The starting design is an 82-residue minibinder modelled with its strands against a short helix and the neighbouring loop of a fasciclin domain-containing protein from Kushneria. The structures, and the effect of every sequence change, come from computation rather than measurement.

Target sequence: MSMWSVRRHYCRGAWLFGLLLSMLMLLPGQAEAQSLLDAARADGHYHWFLRAVRETELEKALSQLSAVTLLAPTDAAFEAMDEEERSKLFSLRNRDRLLDVLNLHIIERDLSLNQALQIGMVGSRQGQALHFETRGDSVTVNGAKVDGAIAHTAQGRLYGLNQVLLPSL

Starting design: DEKEIKELLKKKLEEIAKKENLPEGLYKFTLKDKNGKELTVFYQNDPKGSEVYFKSKDGEMFDKLKKEDFDDLELIEVEEVD

A model of the two together, with the target as the first chain:
Amino acid sequence: MSMWSVRRHYCRGAWLFGLLLSMLMLLPGQAEAQSLLDAARADGHYHWFLRAVRETELEKALSQLSAVTLLAPTDAAFEAMDEEERSKLFSLRNRDRLLDVLNLHIIERDLSLNQALQIGMVGSRQGQALHFETRGDSVTVNGAKVDGAIAHTAQGRLYGLNQVLLPSL
Amino acid sequence: DEKEIKELLKKKLEEIAKKENLPEGLYKFTLKDKNGKELTVFYQNDPKGSEVYFKSKDGEMFDKLKKEDFDDLELIEVEEVD
């Protein structure tokens, strides 16, 4: 047992005080409605993302996760895609591809951006890695700029992205 | 095998978390191997399912670790990550 007894150091007190203050200052519940997807609907800038979730029938699977981080591309991010590529992605024949793309935007854990940055590389539901980095004053994931948190619920967090992430072949 | 190494490390970190009564959260563990090299691992402490994360370059170092070397890992520091 000697290898685990040399010295322990952790910031227990700072965690407790910081967590309590954050919970009081954020006033959760009122801004988050019922779910992260409800927050995306209420925001009004995620119509393409919500369409993708609906067409892949992913909402039930998401609601069953104990913890989740959603990286939702904005409507501007989808509209920045090549129009032919976007049209193929939403084609009925490509529903499996659309699901694969959506799963790349899902982390099956509730992570803050600070937590994601300290880890650096986190697995997506799709299986490929998401690389979180600081770029100037911004956070990026696989090169896409992350907007601040749109919602934070008991299940997890919703962040906006300025680009659609695509799985590598 | 990284998957097997993660499971062994997860079990050890679960034991430490239980012994120290750590609250739910994400923790940064700093470990030292028998050669004095520091290793960083992140541990999600969750009663419904704990998880271990490596940084990409540290994952390659963990792949070279032998199972018997796990008893030589020394805990240096534990920090909660907000």

The binder's Leu26, Phe42, Tyr53 and Val81 cover the target helix bearing Gln115, Gln118 and Ile119. In the preceding target loop, Arg109 forms a salt bridge with binder Glu51 and a hydrogen bond with binder Tyr53. Backbone hydrogen bonds link the binder's Val81 and Asp82 to the target's Gln115 and Ser112, respectively. Elsewhere, the binder's Lys12, Ile16, Leu31 and Leu75 gather around target Trp4.

Each candidate makes substitutions in the best binder so far, called the incumbent.

Q: What do F42A, in the second strand, and L73I, in a loop, do to the starting design?

A: They make a poorer predicted binder, so the starting design stays. Binder Phe42 lies against target Gln118 and Ile119, whereas binder Leu73 only grazes the target's N-terminus. The candidate has no reliable pose. Losing the aromatic cover over the helix is a plausible cause, although the substitutions are not tested separately.

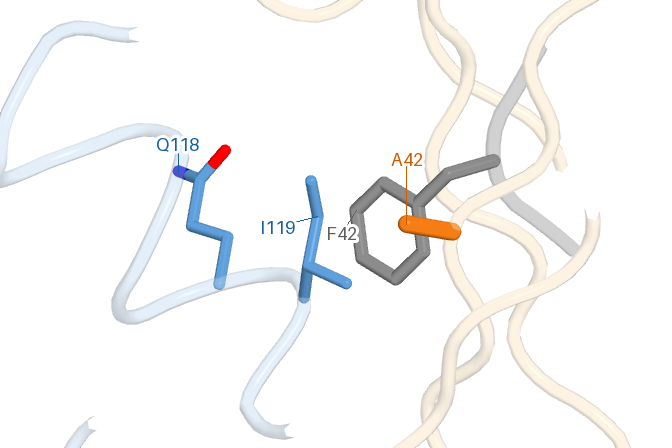
F42A beside target Gln118 and Ile119, with the old side chain gray, the new one orange and target residues blue. Only one of the repeated predictions is pictured each time, with dashes for its possible hydrogen bonds; a bond that most other predictions lack is treated as absent in the text.

Q: How do E14K and E20P, both in the first helix, fare?

A: The pair is predicted to be neutral and is not kept. Binder position 14 has no steady contact with either side chain, and proline gives up binder Glu20's faint touch on target Tyr10. The pose shifts, and the binder's Ile16 and Leu75 leave target Trp4, which suggests that this packing contributes little.

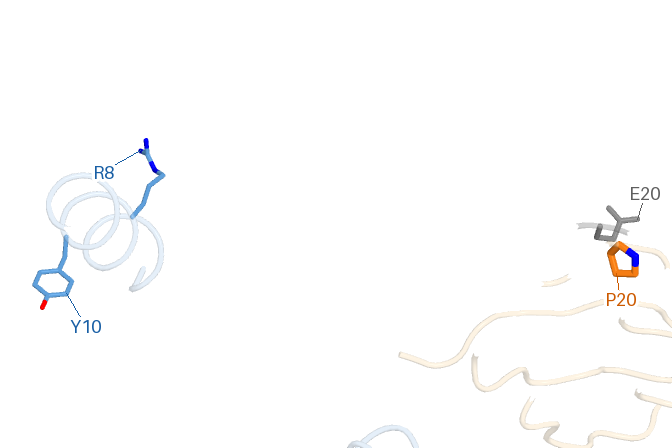
E20P near target Arg8 and Tyr10.

Q: What about L31G in the first strand and Y53R in the third?

A: Together they are expected to hurt, and they are set aside. Glycine removes the side chain resting on target Trp4 and may loosen the strand. Arginine replaces the ring lying on target Ile119 and would bring positive charge close to target Arg109. Either could matter, but the candidate cannot be placed with confidence.

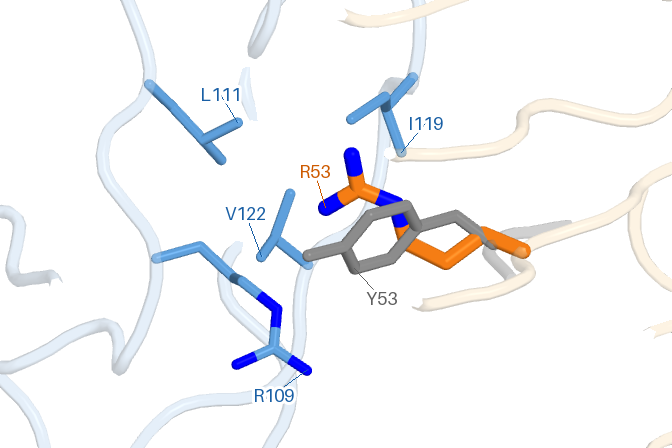
Y53R laid onto the earlier pose, with target Arg109, Leu111, Ile119 and Val122.

Q: What happens with E51R and Y53K, both in the third strand?

A: This candidate is expected to reduce affinity and is dropped. The incumbent's Glu51 and Tyr53 both engage target Arg109, and both become positively charged. No dependable pose emerges, but a reasonable inference is that attraction to the arginine gives way to repulsion.

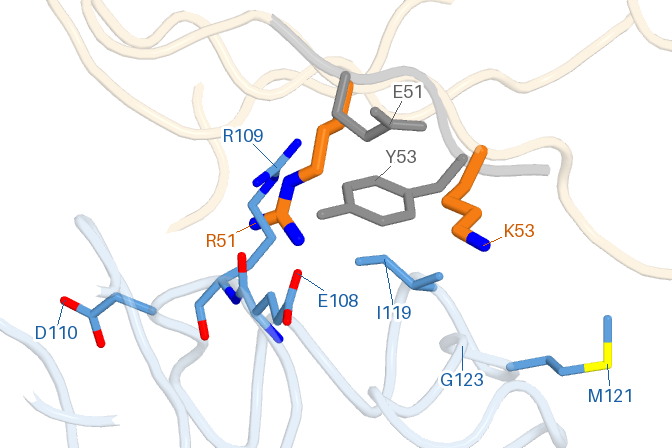
Y53K and E51R laid onto the earlier pose, with target residues including Arg109 and Ile119.

Q: What follows from Q44M in the second strand and I76V in the fourth?

A: The result is a far better predicted binder, and it becomes the incumbent. Binder Gln44 only brushes target Leu111, but the methionine packs against target Arg109, and binder Asp46 gains a salt bridge to that same arginine. Binder position 76 loses a marginal contact with target Arg7. Methionine's flexible, nonpolar chain suits the hydrocarbon stretch of an arginine and leaves its charged tip free for carboxylates. That fuller enclosure may explain the gain, though a contribution from I76V cannot be excluded.

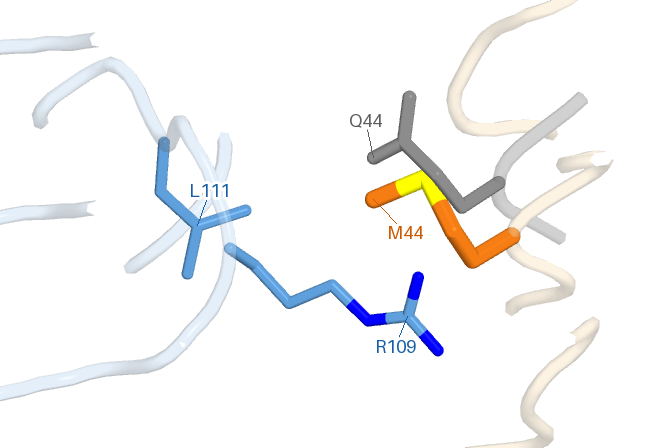
Q44M with target Arg109 and Leu111.

Q: How does this incumbent respond to E2L in the first helix and E51D in the third strand?

A: The substitutions are predicted to be beneficial, and both are carried forward. Binder position 2 has no steady target contact before or after. Binder Asp51 keeps the salt bridge to target Arg109 while the pose shifts. A shorter acid may hold that bridge with less flexibility, but the contacts alone do not settle which substitution helps.

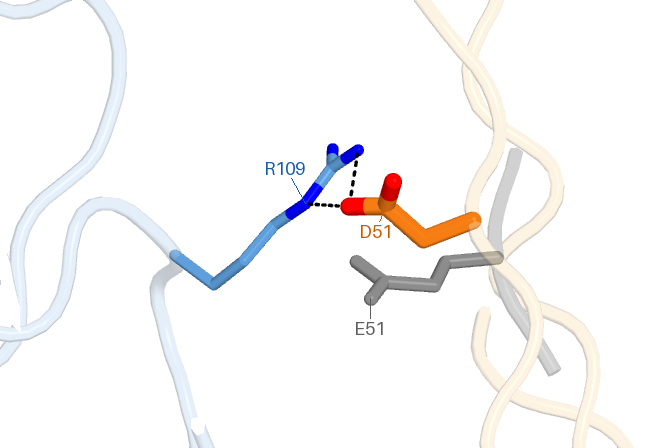
E51D beside target Arg109.

Q: What is the effect of Y53E together with G59F in the second helix?

A: They are predicted to be strongly deleterious, and the incumbent stands. Where binder Tyr53 packs against target Ile119, glutamate scarcely reaches it. Binder position 59 makes no lasting contact either way. The shifted pose gains a hydrogen bond from binder Lys55 to the backbone of target Gln118, apparently too little to compensate. A charged group is probably a poor replacement for a ring over isoleucine, although replacing the glycine could also disturb the binder.

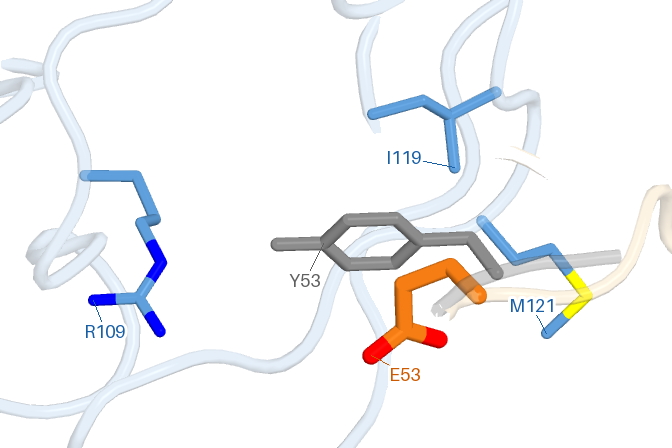
Y53E with target Arg109, Ile119 and Met121.

Q: And D51E combined with E80R in the fourth strand?

A: This is a poorer predicted binder and is not retained. The restored glutamate still bridges to target Arg109, and binder position 80 holds no steady contact in either form. The result fits a preference for aspartate at binder position 51, but the contacts do not explain it, and E80R also reverses a charge.

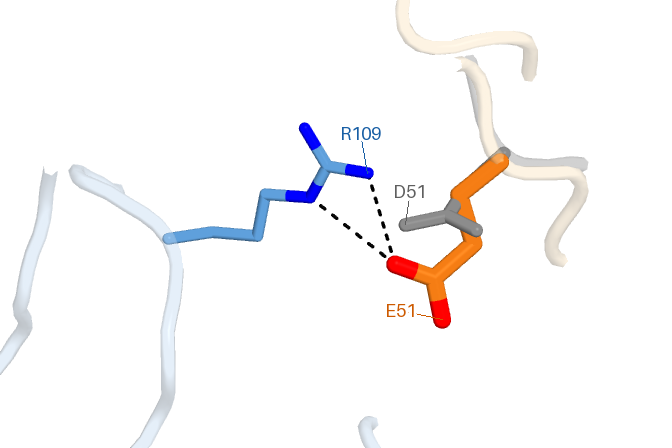
D51E beside target Arg109.

Q: What comes of E15K in the first helix and P47A in the loop after the second strand?

A: Predicted binding is essentially unchanged, so the incumbent remains. Binder position 15 stays out of steady contact, and the new alanine just touches target Ser66. Binder Lys48 gains a salt bridge to target Glu108 and packs against target Arg109, while binder Asp51 loses its bridge. These gains and losses may cancel.

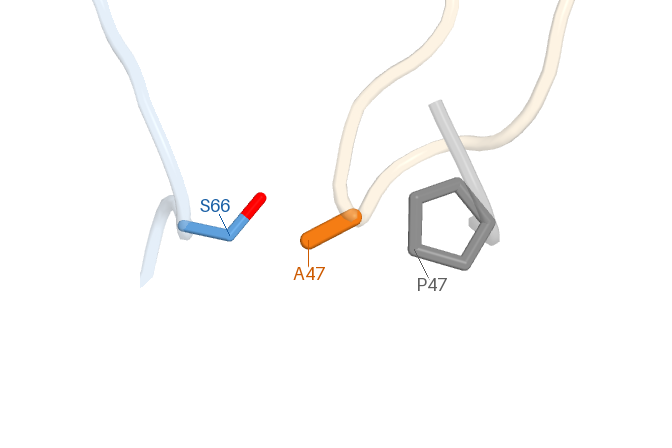
P47A near target Ser66, with the old binder laid onto the new pose.

Q: How do D46N in that loop and V78A in the fourth strand compare with the incumbent?

A: They are expected to reduce affinity and are discarded. Binder Asp46 has a salt bridge to target Arg109, whereas the similarly sized but neutral asparagine hardly contacts it. Binder Ala78 picks up only a light touch on target Val6. The missing charge is the likelier explanation, though it is not isolated here.

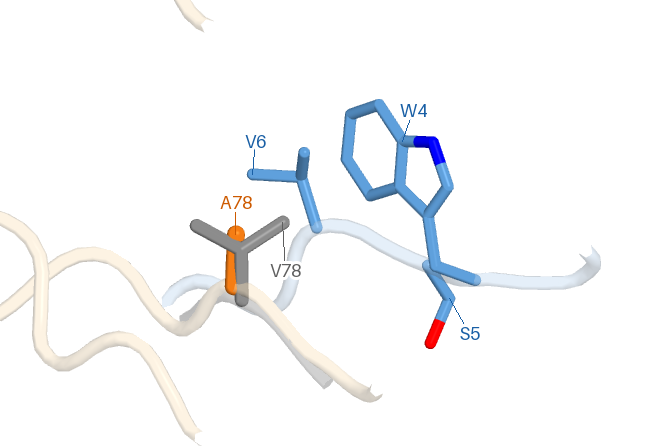
V78A with target Trp4, Ser5 and Val6.

Q: What if the loop takes K48T and the fourth strand takes V78F?

A: The combination is predicted to be deleterious and goes no further. Threonine grazes target Ser66 just as lysine does. Binder Phe78, unlike the valine, packs against target Val6 and Arg8, and the pose shifts. Extra packing need not be an improvement, perhaps because reaching it draws the binder from a more favorable position.

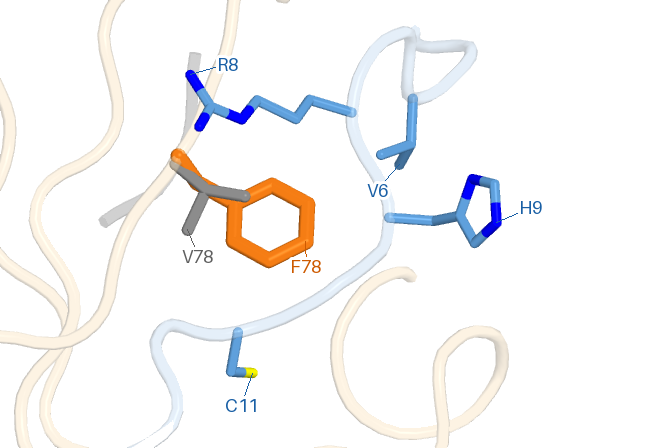
V78F with target Val6, Arg8, His9 and Cys11, the old binder laid onto the new pose.

Q: What do K48L and S50V, both in the same loop, bring?

A: They are expected to hurt greatly, and neither is kept. Binder Leu48 trades the lysine's slight contact with target Ser66 for packing on target Arg109, which binder position 50 only skims before and after. The pose moves and binder Asp51 loses its salt bridge. Nonpolar contact at this spot seems unable to replace charge pairing.

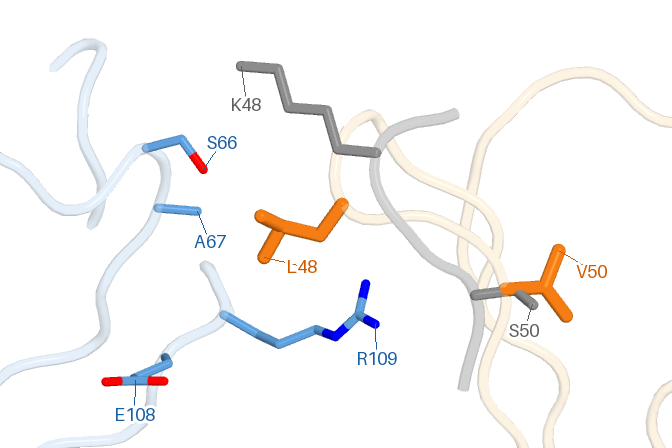
K48L and S50V with target Ser66, Ala67, Glu108 and Arg109.

Q: How does V78R fare alongside D82L at the binder's C-terminus?

A: The candidate is a poorer predicted binder, leaving the incumbent in place. Binder position 78 has no steady partner either way. In this comparison binder Asp82 lightly touches target Ser112, Asn114 and Gln115, while the leucine makes a backbone hydrogen bond to that serine. Binder Lys48 also gains packing on target Ser66. These contacts do not account for the decline, though the more positive net charge might.

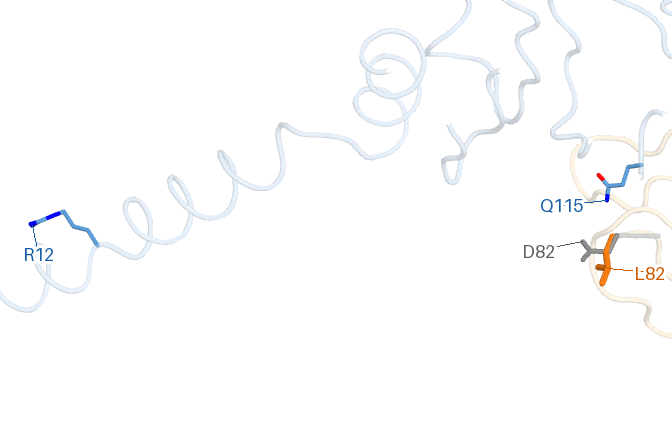
D82L with target Arg12 and Gln115.

Q: What is predicted for D51N with E80Y?

A: Affinity is expected to fall sharply, and the pair is rejected. The salt bridge from binder Asp51 to target Arg109 dwindles to a faint contact, and binder Tyr80 merely brushes target Gln115. As the pose shifts, binder Lys55 meets target Gln118, but binder Phe42 comes off target Ile119. Neutralizing the acid may unsettle both the loop and helix contacts, although the tyrosine could share responsibility.

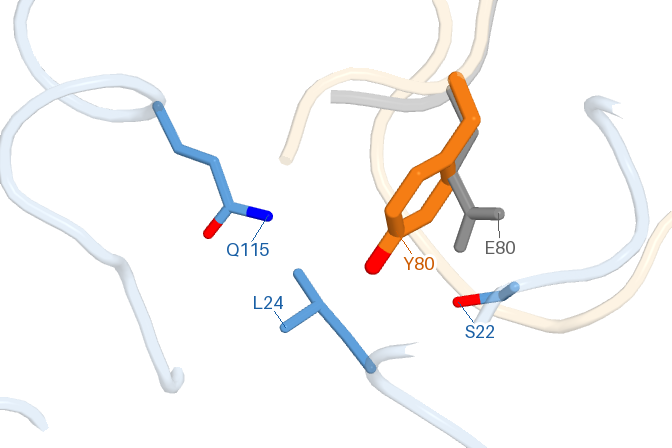
E80Y with target Ser22, Leu24 and Gln115, the old binder laid onto the new pose.

Q: What about Y43L in the second strand and D63L in the second helix?

A: These are expected to enhance affinity, and the candidate becomes the incumbent. Neither position has a steady target contact before or after, so the contacts offer no explanation. An indirect effect on the binder's fold is possible, since position 43 lies between its interface residues Phe42 and Met44.

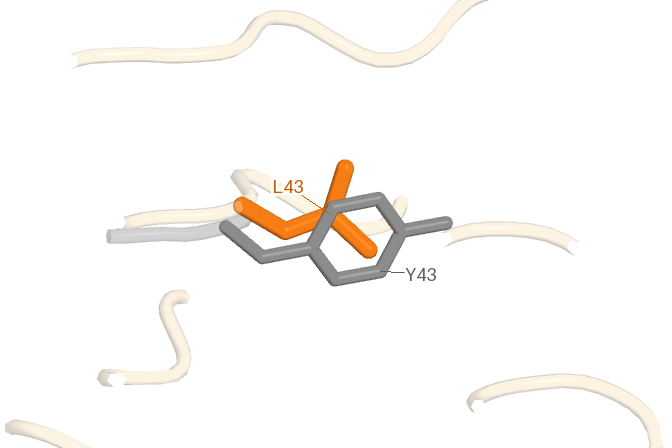
Y43L, with no target residue close enough to be drawn.

Q: How does the new incumbent take Y53K with D82N?

A: It becomes a far poorer predicted binder, so the substitutions are dropped. In the incumbent, Tyr53 rests on target Ile119, and binder Asp82 has a backbone hydrogen bond to target Ser112. The candidate yields no trustworthy pose. Asparagine could in principle keep a backbone bond, which makes the lost ring the stronger suspect.

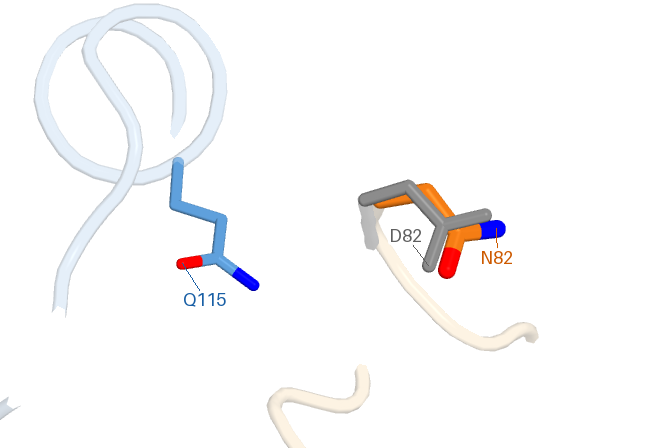
D82N laid onto the earlier pose, with target Gln115.

Q: What happens when M44D accompanies D82S?

A: The pair is predicted to be highly deleterious, and the incumbent is unchanged. The substitutions affect binder Met44, which packs against target Arg109, and the terminal residue bonded to target Ser112. The candidate's placement is too uncertain to show new contacts. Another acid near arginine might seem attractive, but it may sacrifice nonpolar packing and repel the binder's Asp46 and Asp51. D82S may contribute too.

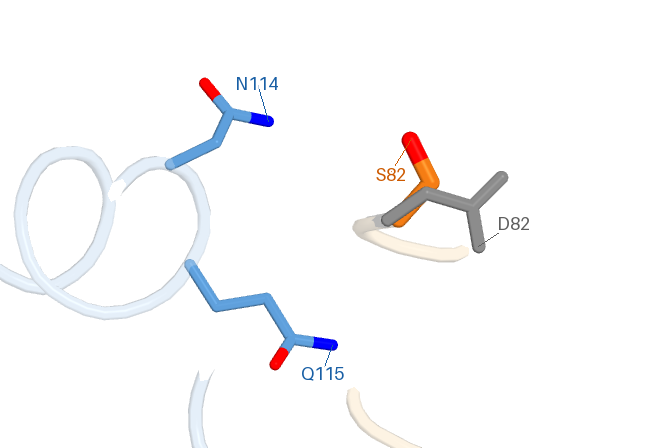
D82S with target Asn114 and Gln115.

The best design overall carries E2L, Y43L, Q44M, E51D, D63L and I76V. It is a far better predicted binder than the starting design, and its interface is modelled with confidence.

Final design: DLKEIKELLKKKLEEIAKKENLPEGLYKFTLKDKNGKELTVFLMNDPKGSDVYFKSKDGEMFLKLKKEDFDDLELVEVEEVD

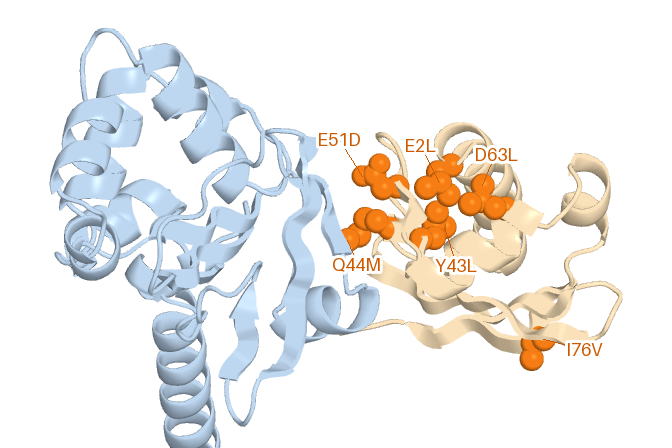
The final complex, with the target pale blue, the binder pale orange and side chains that differ from the start as orange spheres.

The predictions favor a binder that surrounds target Arg109 with both charge and nonpolar packing. Binder positions 46 and 51 supply acids, possibly best as aspartates, while binder Met44 lies against the arginine and binder Gly49 adds a backbone hydrogen bond. Over the target's Gln115, Gln118 and Ile119, the favored surface is hydrophobic, with aromatic rings at binder positions 42 and 53 supported by the binder's Leu26 and Val81. The binder's C-terminus adds backbone hydrogen bonds to target Gln115 and Ser112, and every candidate replacing binder Asp82 fares worse.

Because substitutions come in pairs, these individual preferences remain inferences. Within the binder, the predictions argue against neutralizing the acids at 46 and 51, putting a charged residue at 44 or 53, shrinking Phe42, or adding packing at the cost of a salt bridge to target Arg109.